Q: What is the target?

A: It is a protein from a Saprospiraceae bacterium, annotated as a viral A-type inclusion protein. The sequence may cover just one domain.

Q: These are the starting sequences.

Target: MRITLFLLISFFCSCNEKQKAAEPAQNPLYEEVMAIHDQVMPEMTTIHNLKKDLKALEKPETKDIILAQVKGLNDADEAMMTWMAAFKVPEDKTQEEAYLLLEKEKIKQVSDLMYASMESAKKMIDSLQIQNK

Nanobody binder: QVQLQESGGGLVQAGDSLRLSCAASGRPFRFFTMGWFRQAPGKEREFVAASSWGTNYADSVKGRFTISRNNAKNTVYLQMNSLKPEDTAVYYCVAGQIAAAGFVSPPSEYDYWGQGTQVTVSS

Predicted structure:
Amino acid sequence: MRITLFLLISFFCSCNEKQKAAEPAQNPLYEEVMAIHDQVMPEMTTIHNLKKDLKALEKPETKDIILAQVKGLNDADEAMMTWMAAFKVPEDKTQEEAYLLLEKEKIKQVSDLMYASMESAKKMIDSLQIQNK
Amino acid sequence: QVQLQESGGGLVQAGDSLRLSCAASGRPFRFFTMGWFRQAPGKEREFVAASSWGTNYADSVKGRFTISRNNAKNTVYLQMNSLKPEDTAVYYCVAGQIAAAGFVSPPSEYDYWGQGTQVTVSS
């Protein structure tokens, strides 16, 4: 007498595919890079407002000085946008540390550029507001 | 290169609350403006909220909806309180190039769209 055996072959759908990518948040060097980025990113709003304030103070006799300050702020903003657009951790893990060390230096330079541009613009605004009184 | 997955939609009564979630994969979440649009049947897509390094809301949802984000988990949330039948729509998670805080952008500025989650608010 033959018995028909139906095996339910549940795939093992290797339930490991929803594995999280090797967690960038757990790599200390990745976290160092992102800490620099995250600390300066709120200043993107400051840069926007400084450009607005400079343009509101423009007069014919200060136009060139204001345009130079606005350019410095634009260059800083663009440096951050360019860095974010290019940032991609290599899939090859043997290259990850060297990449992140390089990117840490780059984001430091971007951060320094952003703070320098904001300090210069704030100083110019203060000077122009004294003159306009 | 960014994939967005919404969750948390459903059927609720007017006055109820609902929280939508959106998980992103691919590039670092903190590099994007994340947001929500919605589309009611027969209507155009409507901006709801956006989060970058600040937040912005459509006037129709200010004070009732709150967008928040967890950059470490690559997740954005929309807490929807005091829901009205007019909030009935498909809600889309969106991601676009980061911009200065608080700016509303047209739909064409968002490169990545989720599949949408239905929210239905009955009277």

Where is the site?

A: It is a mostly helical surface rich in methionine, spanning target Tyr30 to His48 and Met81 to Ala85, plus Phe87 in a loop. Numbering runs sequentially along each chain, not by an antibody scheme. The structures are computed rather than measured, as is every verdict on whether a change helps, harms or preserves binding.

Q: The first mutant is Phe31→Leu, in the binder's CDR1. What does it do?

A: Phe31 nestles among target Met34, His37, Trp83, Met84 and Phe87. The mutant is predicted to bind worse, so the parent sequence, meaning the best design so far, stays. No reliable pose emerges. Leucine is hydrophobic too, but probably cannot replace a flat ring among these aromatic and sulfur-containing side chains.

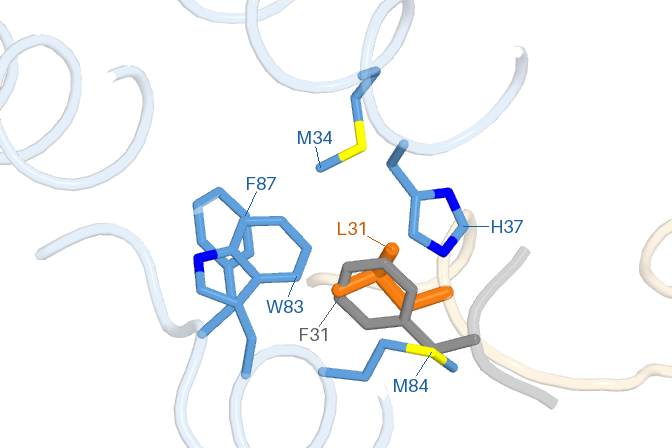
Phe31→Leu beside target Met34, His37, Trp83, Met84 and Phe87, with the old side chain gray, the new one orange and target residues blue. These views use one predicted model apiece and draw its polar contacts as dashes; some don't hold up in repeat predictions, and the text doesn't count them.

Q: What about Arg30→Asn, Phe31→Ile, Ile98→Leu and Phe103→Tyr together?

A: Arg30 forms a salt bridge with target Asp38 and lies against Met34 and His37. Phe31 fills its cluster, Ile98 touches target Met41, Met81 and Met84, and Phe103 has no steady partner. The combination ranks lower, with an uncertain placement. Lost charge and altered packing are both plausible causes.

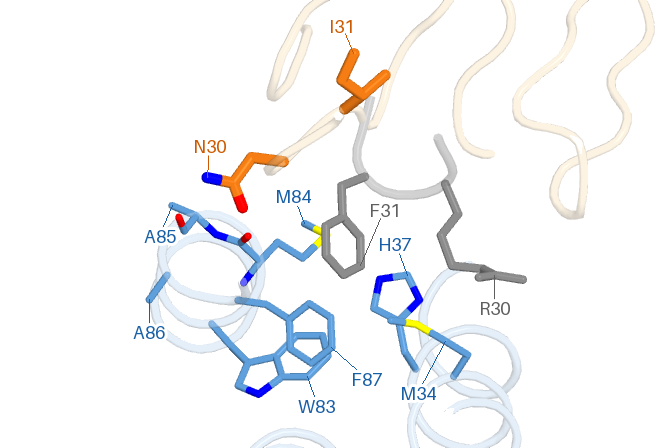
Arg30→Asn and Phe31→Ile, overlaid on the parent's pose, near target Met34, His37, Trp83 and Phe87.

Q: And Arg30→Lys with Phe103→Tyr?

A: Of these, only Arg30 holds the target steadily, notably at Asp38. This is a predicted loss, and the binder finds no clear position. Lysine keeps the charge but lacks arginine's flat guanidinium group, which may matter, though the two changes cannot be separated here.

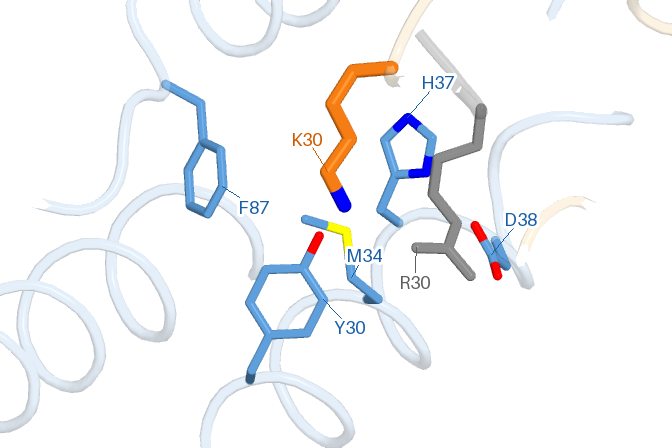
Arg30→Lys, overlaid on the parent's pose, near target Met34, His37 and Asp38.

Q: What if Arg30→Lys comes with Phe103→Met?

A: The same arginine bridge to target Asp38 is at stake, while Phe103 has no regular contact to give up. This mutant is also a poorer predicted binder, without a dependable pose. Suspicion falls on the shared lysine, although both mutants also replace Phe103.

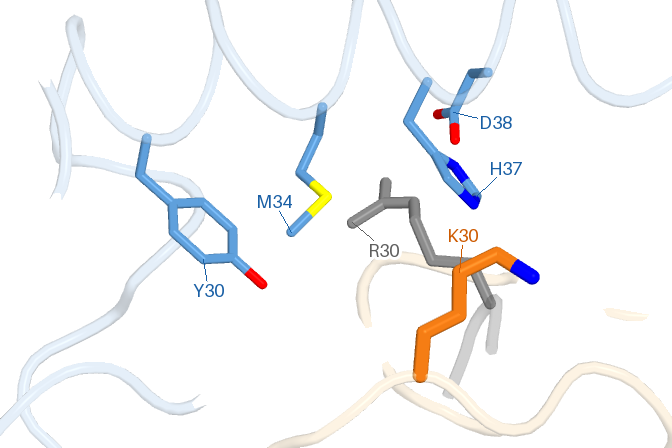
Arg30→Lys, overlaid on the parent's pose, near target Tyr30, Met34, His37 and Asp38.

Q: How does Phe31→Trp fare?

A: It replaces the ring lying between target Met34, His37, Trp83, Met84 and Phe87 with a larger one. It ranks lower, and its placement is unresolved. Taken with leucine, this suggests that the cluster suits phenylalanine's particular size and shape.

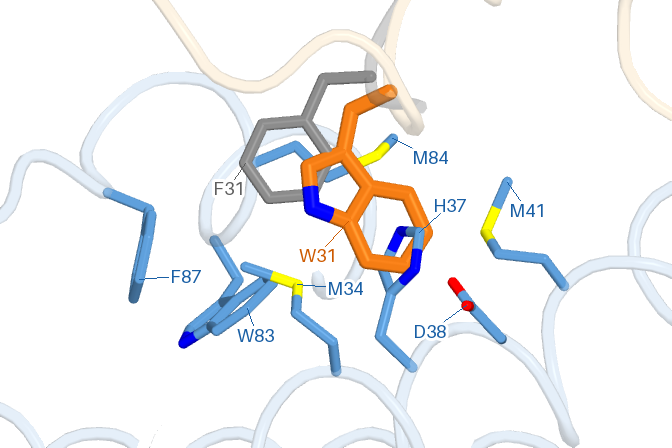
Phe31→Trp, overlaid on the parent's pose, near target Met34, His37, Trp83, Met84 and Phe87.

Q: What happens with Pro28→Asn, Gln97→Phe, Ala99→Ser and Gly102→Pro?

A: Pro28 rests on target Phe87 and Gln97 on Met81, while Ala99 and Gly102 have no steady contacts. The set brings a predicted gain and becomes the parent sequence.

The pose shifts. Asn28 hydrogen-bonds to the backbone of target Phe87, Phe97 covers Met84 and Ala85, Ser99 grazes Met81, and Pro102 brushes Thr45. Binder Arg30 adds a salt bridge to Glu31 while easing its packing on His37 and Asp38. Binder Arg27 gives up its hydrogen bond to the Met84 backbone and lies against the like-charged Lys88. Phenylalanine plausibly suits the greasy surface, and proline may stiffen CDR3, but no single change can take the credit.

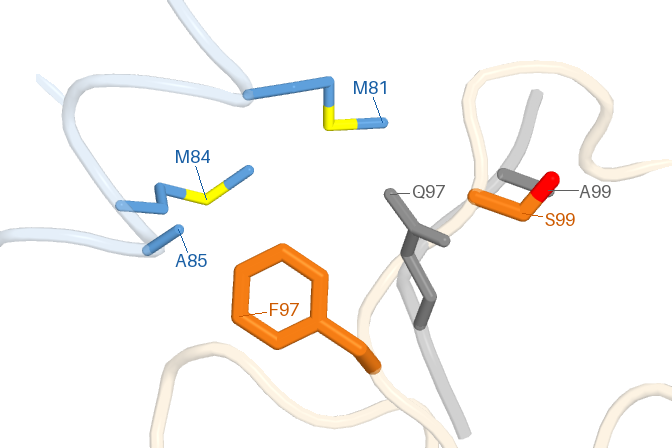
Gln97→Phe and Ala99→Ser beside target Met81, Met84 and Ala85.

Q: What does Arg30→Gly do to this parent?

A: Arg30 now bridges target Glu31 and Asp38 and leans on Met34. The predicted loss is large, with no convincing pose. Glycine offers neither charge nor side-chain packing, so an anchor has probably gone.

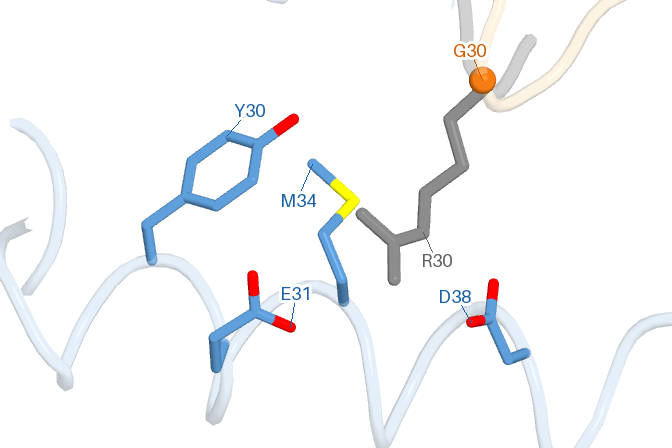
Arg30→Gly, overlaid on the parent's pose, near target Glu31, Met34 and Asp38.

Q: And Asn28→Leu with Phe103→Pro?

A: Asn28 bonds to the backbone of target Phe87, and Phe103 just reaches His48. The pair ranks far lower and cannot be placed with confidence. Leucine's side chain cannot hydrogen-bond, and proline could distort CDR3; either might be responsible.

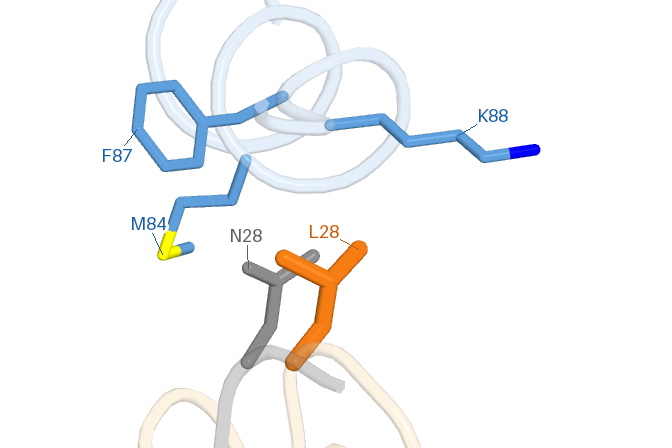
Asn28→Leu, overlaid on the parent's pose, near target Met84, Phe87 and Lys88.

Q: What of Ala101→Val and Pro107→Glu, both in CDR3?

A: Neither original residue touches the target consistently. The mutant is predicted to bind better, and both changes are carried forward. The new residues make no steady contact either, while binder Trp53 loses its packing on target Met41 and binder Phe97 leaves Ala85. The contacts do not explain the gain; an effect on loop shape is possible.

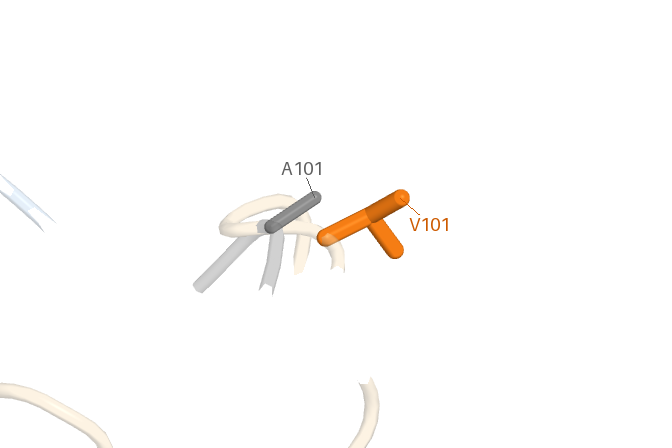
Ala101→Val, with no target residue close enough to be drawn.

Q: How about Arg30→Lys together with Phe31→Arg?

A: Arg30 pairs with target Glu31 and Asp38, and Phe31 still occupies the cluster around Trp83. The result is a much poorer predicted binder with no settled pose. A charge in that largely hydrophobic cluster is probably costly, though the lysine could also account for the drop.

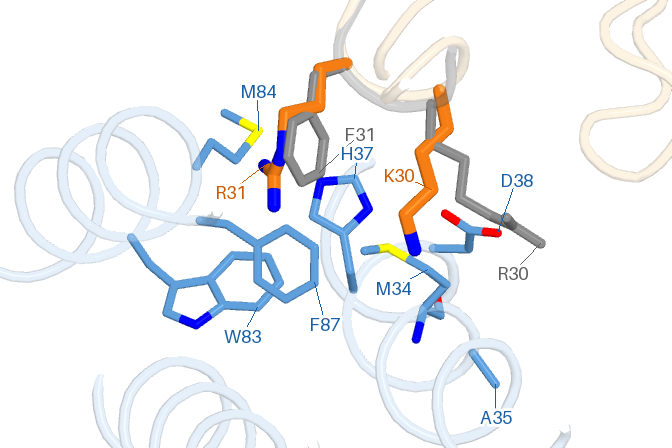
Phe31→Arg and Arg30→Lys, overlaid on the parent's pose, near target Met34, Asp38, Trp83 and Phe87.

Q: What comes of Asn28→Leu with Pro102→Gly?

A: In this parent, Asn28 only skims target Tyr30 and Phe87, while Pro102 sits against His48. A large predicted loss follows, and the placement is doubtful. Glycine would remove that packing and may loosen the loop. Leucine at 28 has now appeared in two lower-ranked mutants, but never alone.

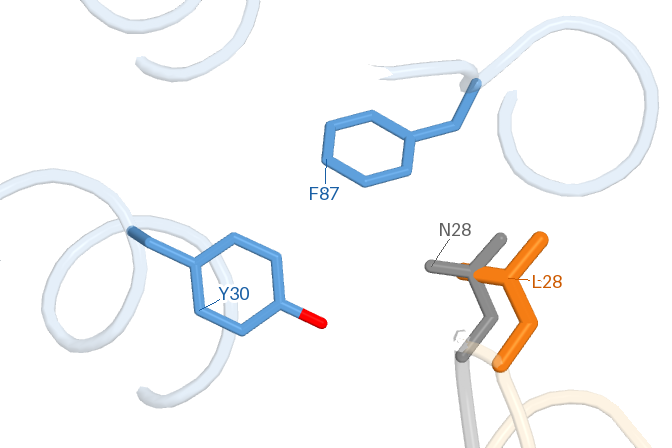
Asn28→Leu beside target Tyr30 and Phe87.

Q: What does Arg30→Lys do by itself?

A: The arginine bridges target Glu31 and Asp38 and packs on Met34 and Asp38. With lysine, the design is predicted to bind far worse, and no trustworthy pose remains. Positive charge alone seems insufficient. Arginine's longer reach and broader spread of hydrogen-bond donors probably let it engage both acids.

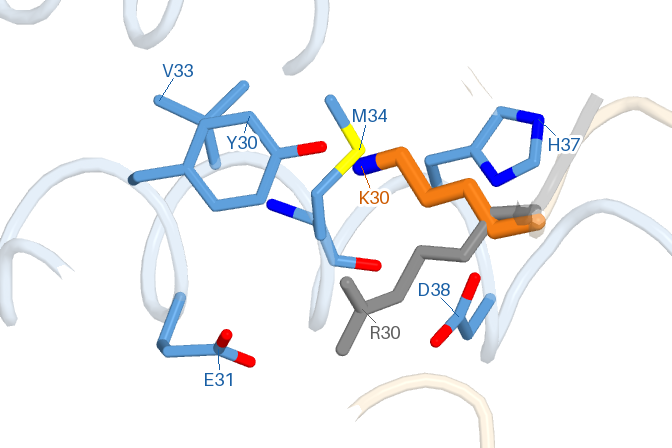
Arg30→Lys, overlaid on the parent's pose, near target Glu31, Met34 and Asp38.

Q: And Arg30→Tyr?

A: This exchanges the residue spanning target Glu31, Met34 and Asp38 for an aromatic one. It ranks far lower, with the binder's position undetermined. Tyrosine can pack and donate a hydrogen bond but cannot form salt bridges, so bulk appears to be no substitute.

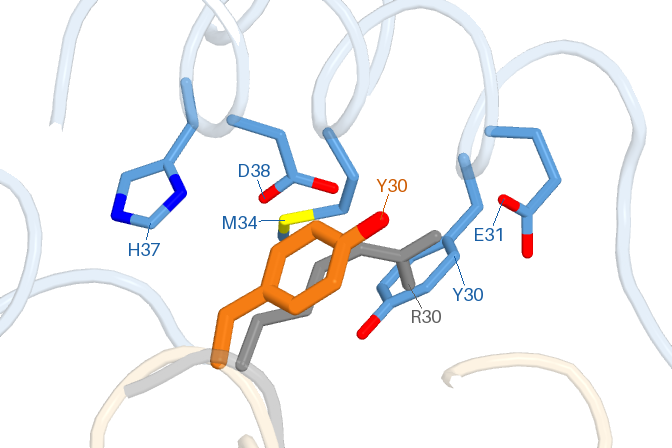
Arg30→Tyr, overlaid on the parent's pose, near target Glu31, Met34 and Asp38.

Q: What about Arg30→Gly in the current parent sequence?

A: It removes the side chain that meets target Glu31, Met34 and Asp38. As before, the predicted loss is large and the pose unclear. The added Val101 and Glu107 apparently do not relieve the dependence on arginine.

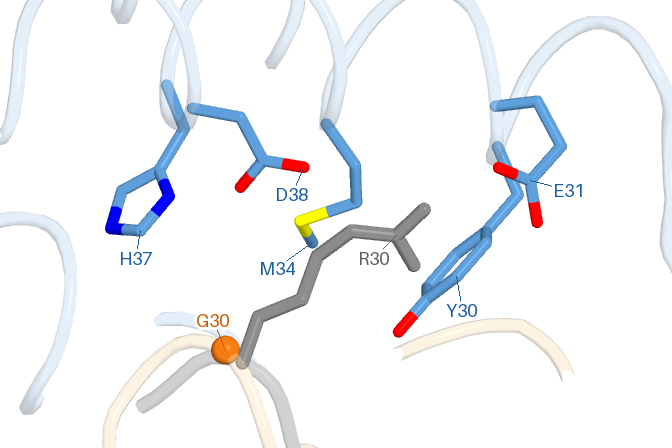
Arg30→Gly, overlaid on the parent's pose, near target Glu31, Met34 and Asp38.

Q: How does Phe103→Asp turn out?

A: Phe103 has no lasting target contact in this parent. The mutant is a better predicted binder and becomes the parent sequence. Asp103 has no steady partner either, but over in CDR1, Asn28 gains a hydrogen bond to target Tyr30. Replacing an unused hydrophobic group with a charged one may help CDR3 settle, though the contacts show no direct cause.

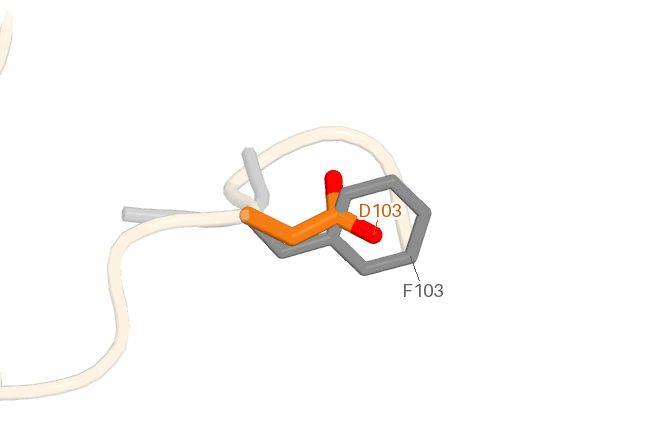
Phe103→Asp, with no target residue near enough to show.

Q: What happens with Arg27→Tyr, Phe97→Leu, Ile98→Phe and Pro102→Glu?

A: Arg27 has no steady contact by now. Phe97 packs on target Met84, Ile98 on Met41 and Met84, and Pro102 on His48. This mutant ranks far lower.

Tyr27 lies against target Lys88 and Leu97 against Ala85, but Phe98 only grazes Met81, and Glu102 scarcely reaches His48. Binder Asn28 switches its hydrogen bond from Tyr30 to the Phe87 backbone, and binder Arg30 loses its bridge to Glu31. Weaker CDR3 packing on the methionines is a likely contributor, but the blame cannot be assigned to one change.

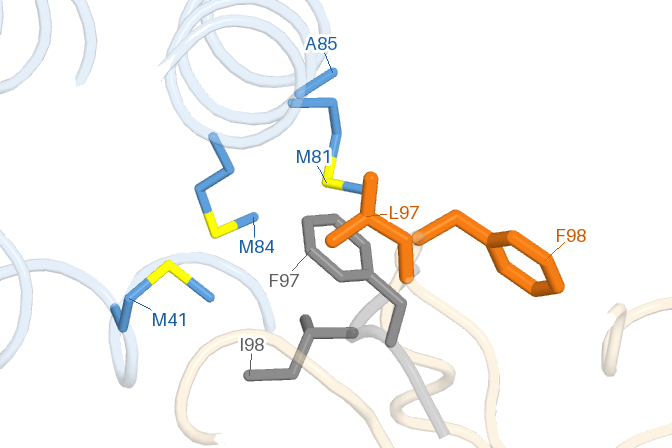
Phe97→Leu and Ile98→Phe beside target Met41, Met81, Met84 and Ala85.

Q: And Gly96→Ser with Ser108→Asp?

A: Neither position holds the target steadily. The pair is predicted to bind worse. Both new residues also lack stable contacts, yet the pose shifts. Binder Arg27 presses against the positively charged target Lys88, and binder Asn28 trades Tyr30 for the Phe87 backbone. An indirect effect through CDR3 shape seems plausible.

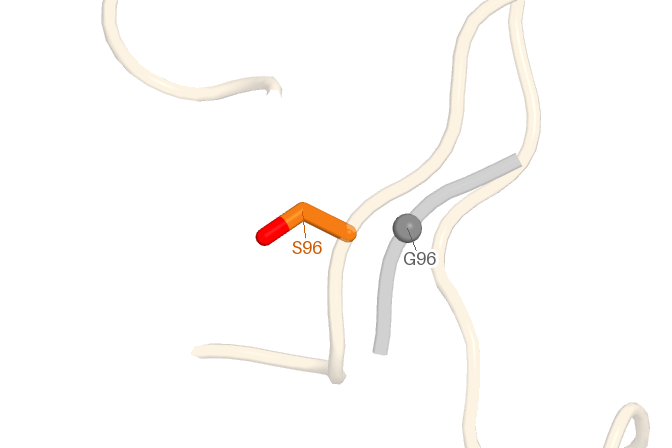
Gly96→Ser, with no target residue close enough to appear.

Q: What does Gly96→Ser do alone?

A: Gly96 has no regular partner on the target. The change gives a predicted loss, so the parent sequence stays. Ser96 gains no steady contact, and binder Asn28 again swaps target Tyr30 for the Phe87 backbone. Serine thus lowers the ranking without Asp108, perhaps because the loop needs glycine's small size or backbone freedom.

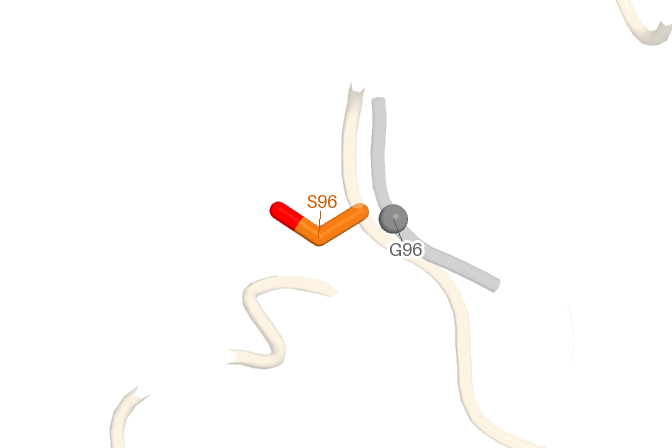
Gly96→Ser, with no target residue within drawing range.

Q: Which design is best overall?

A: It is the one carrying Pro28→Asn, Gln97→Phe, Ala99→Ser, Ala101→Val, Gly102→Pro, Phe103→Asp and Pro107→Glu. It is predicted to bind far better than the start, and its interface is modelled with confidence.

Final sequence: QVQLQESGGGLVQAGDSLRLSCAASGRNFRFFTMGWFRQAPGKEREFVAASSWGTNYADSVKGRFTISRNNAKNTVYLQMNSLKPEDTAVYYCVAGFISAVPDVSPESEYDYWGQGTQVTVSS

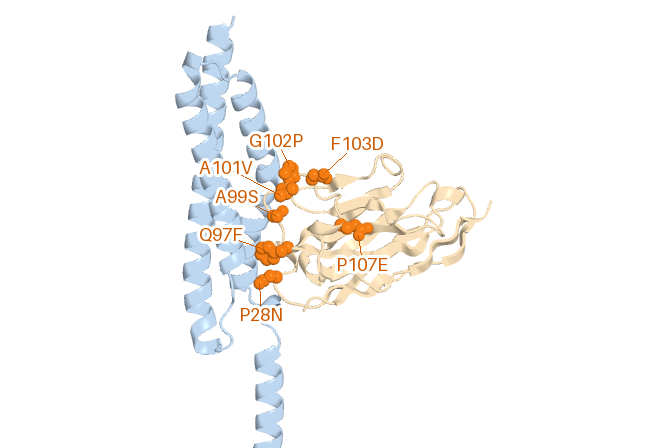
The final complex, with the target pale blue, the binder pale orange and side chains that differ from the start as orange spheres.

Q: What does this target want from a binder?

A: The predictions most clearly favor two CDR1 residues: arginine at 30, bridging target Glu31 and Asp38, and phenylalanine at 31, fitted among Met34, His37, Trp83, Met84 and Phe87. Nearby, the polar Asn28 bonds to target Tyr30 and packs on Phe87.

Hydrophobic side chains carry the rest: binder Phe97 on target Met84, Ile98 on Met41 and Met84, Pro102 on His48, and Trp53 on Met44 and Thr45. Their individual roles are less certain, since none is changed alone. Away from direct contact, the predictions favor glycine at 96, aspartate at 103, and the Val101 and Glu107 pair.

They argue against replacing Arg30, even with lysine, against a smaller or larger side chain at 31, and against serine at 96. With less certainty, they also disfavor leucine at 28 and combined changes that pull CDR3 off the target's methionines.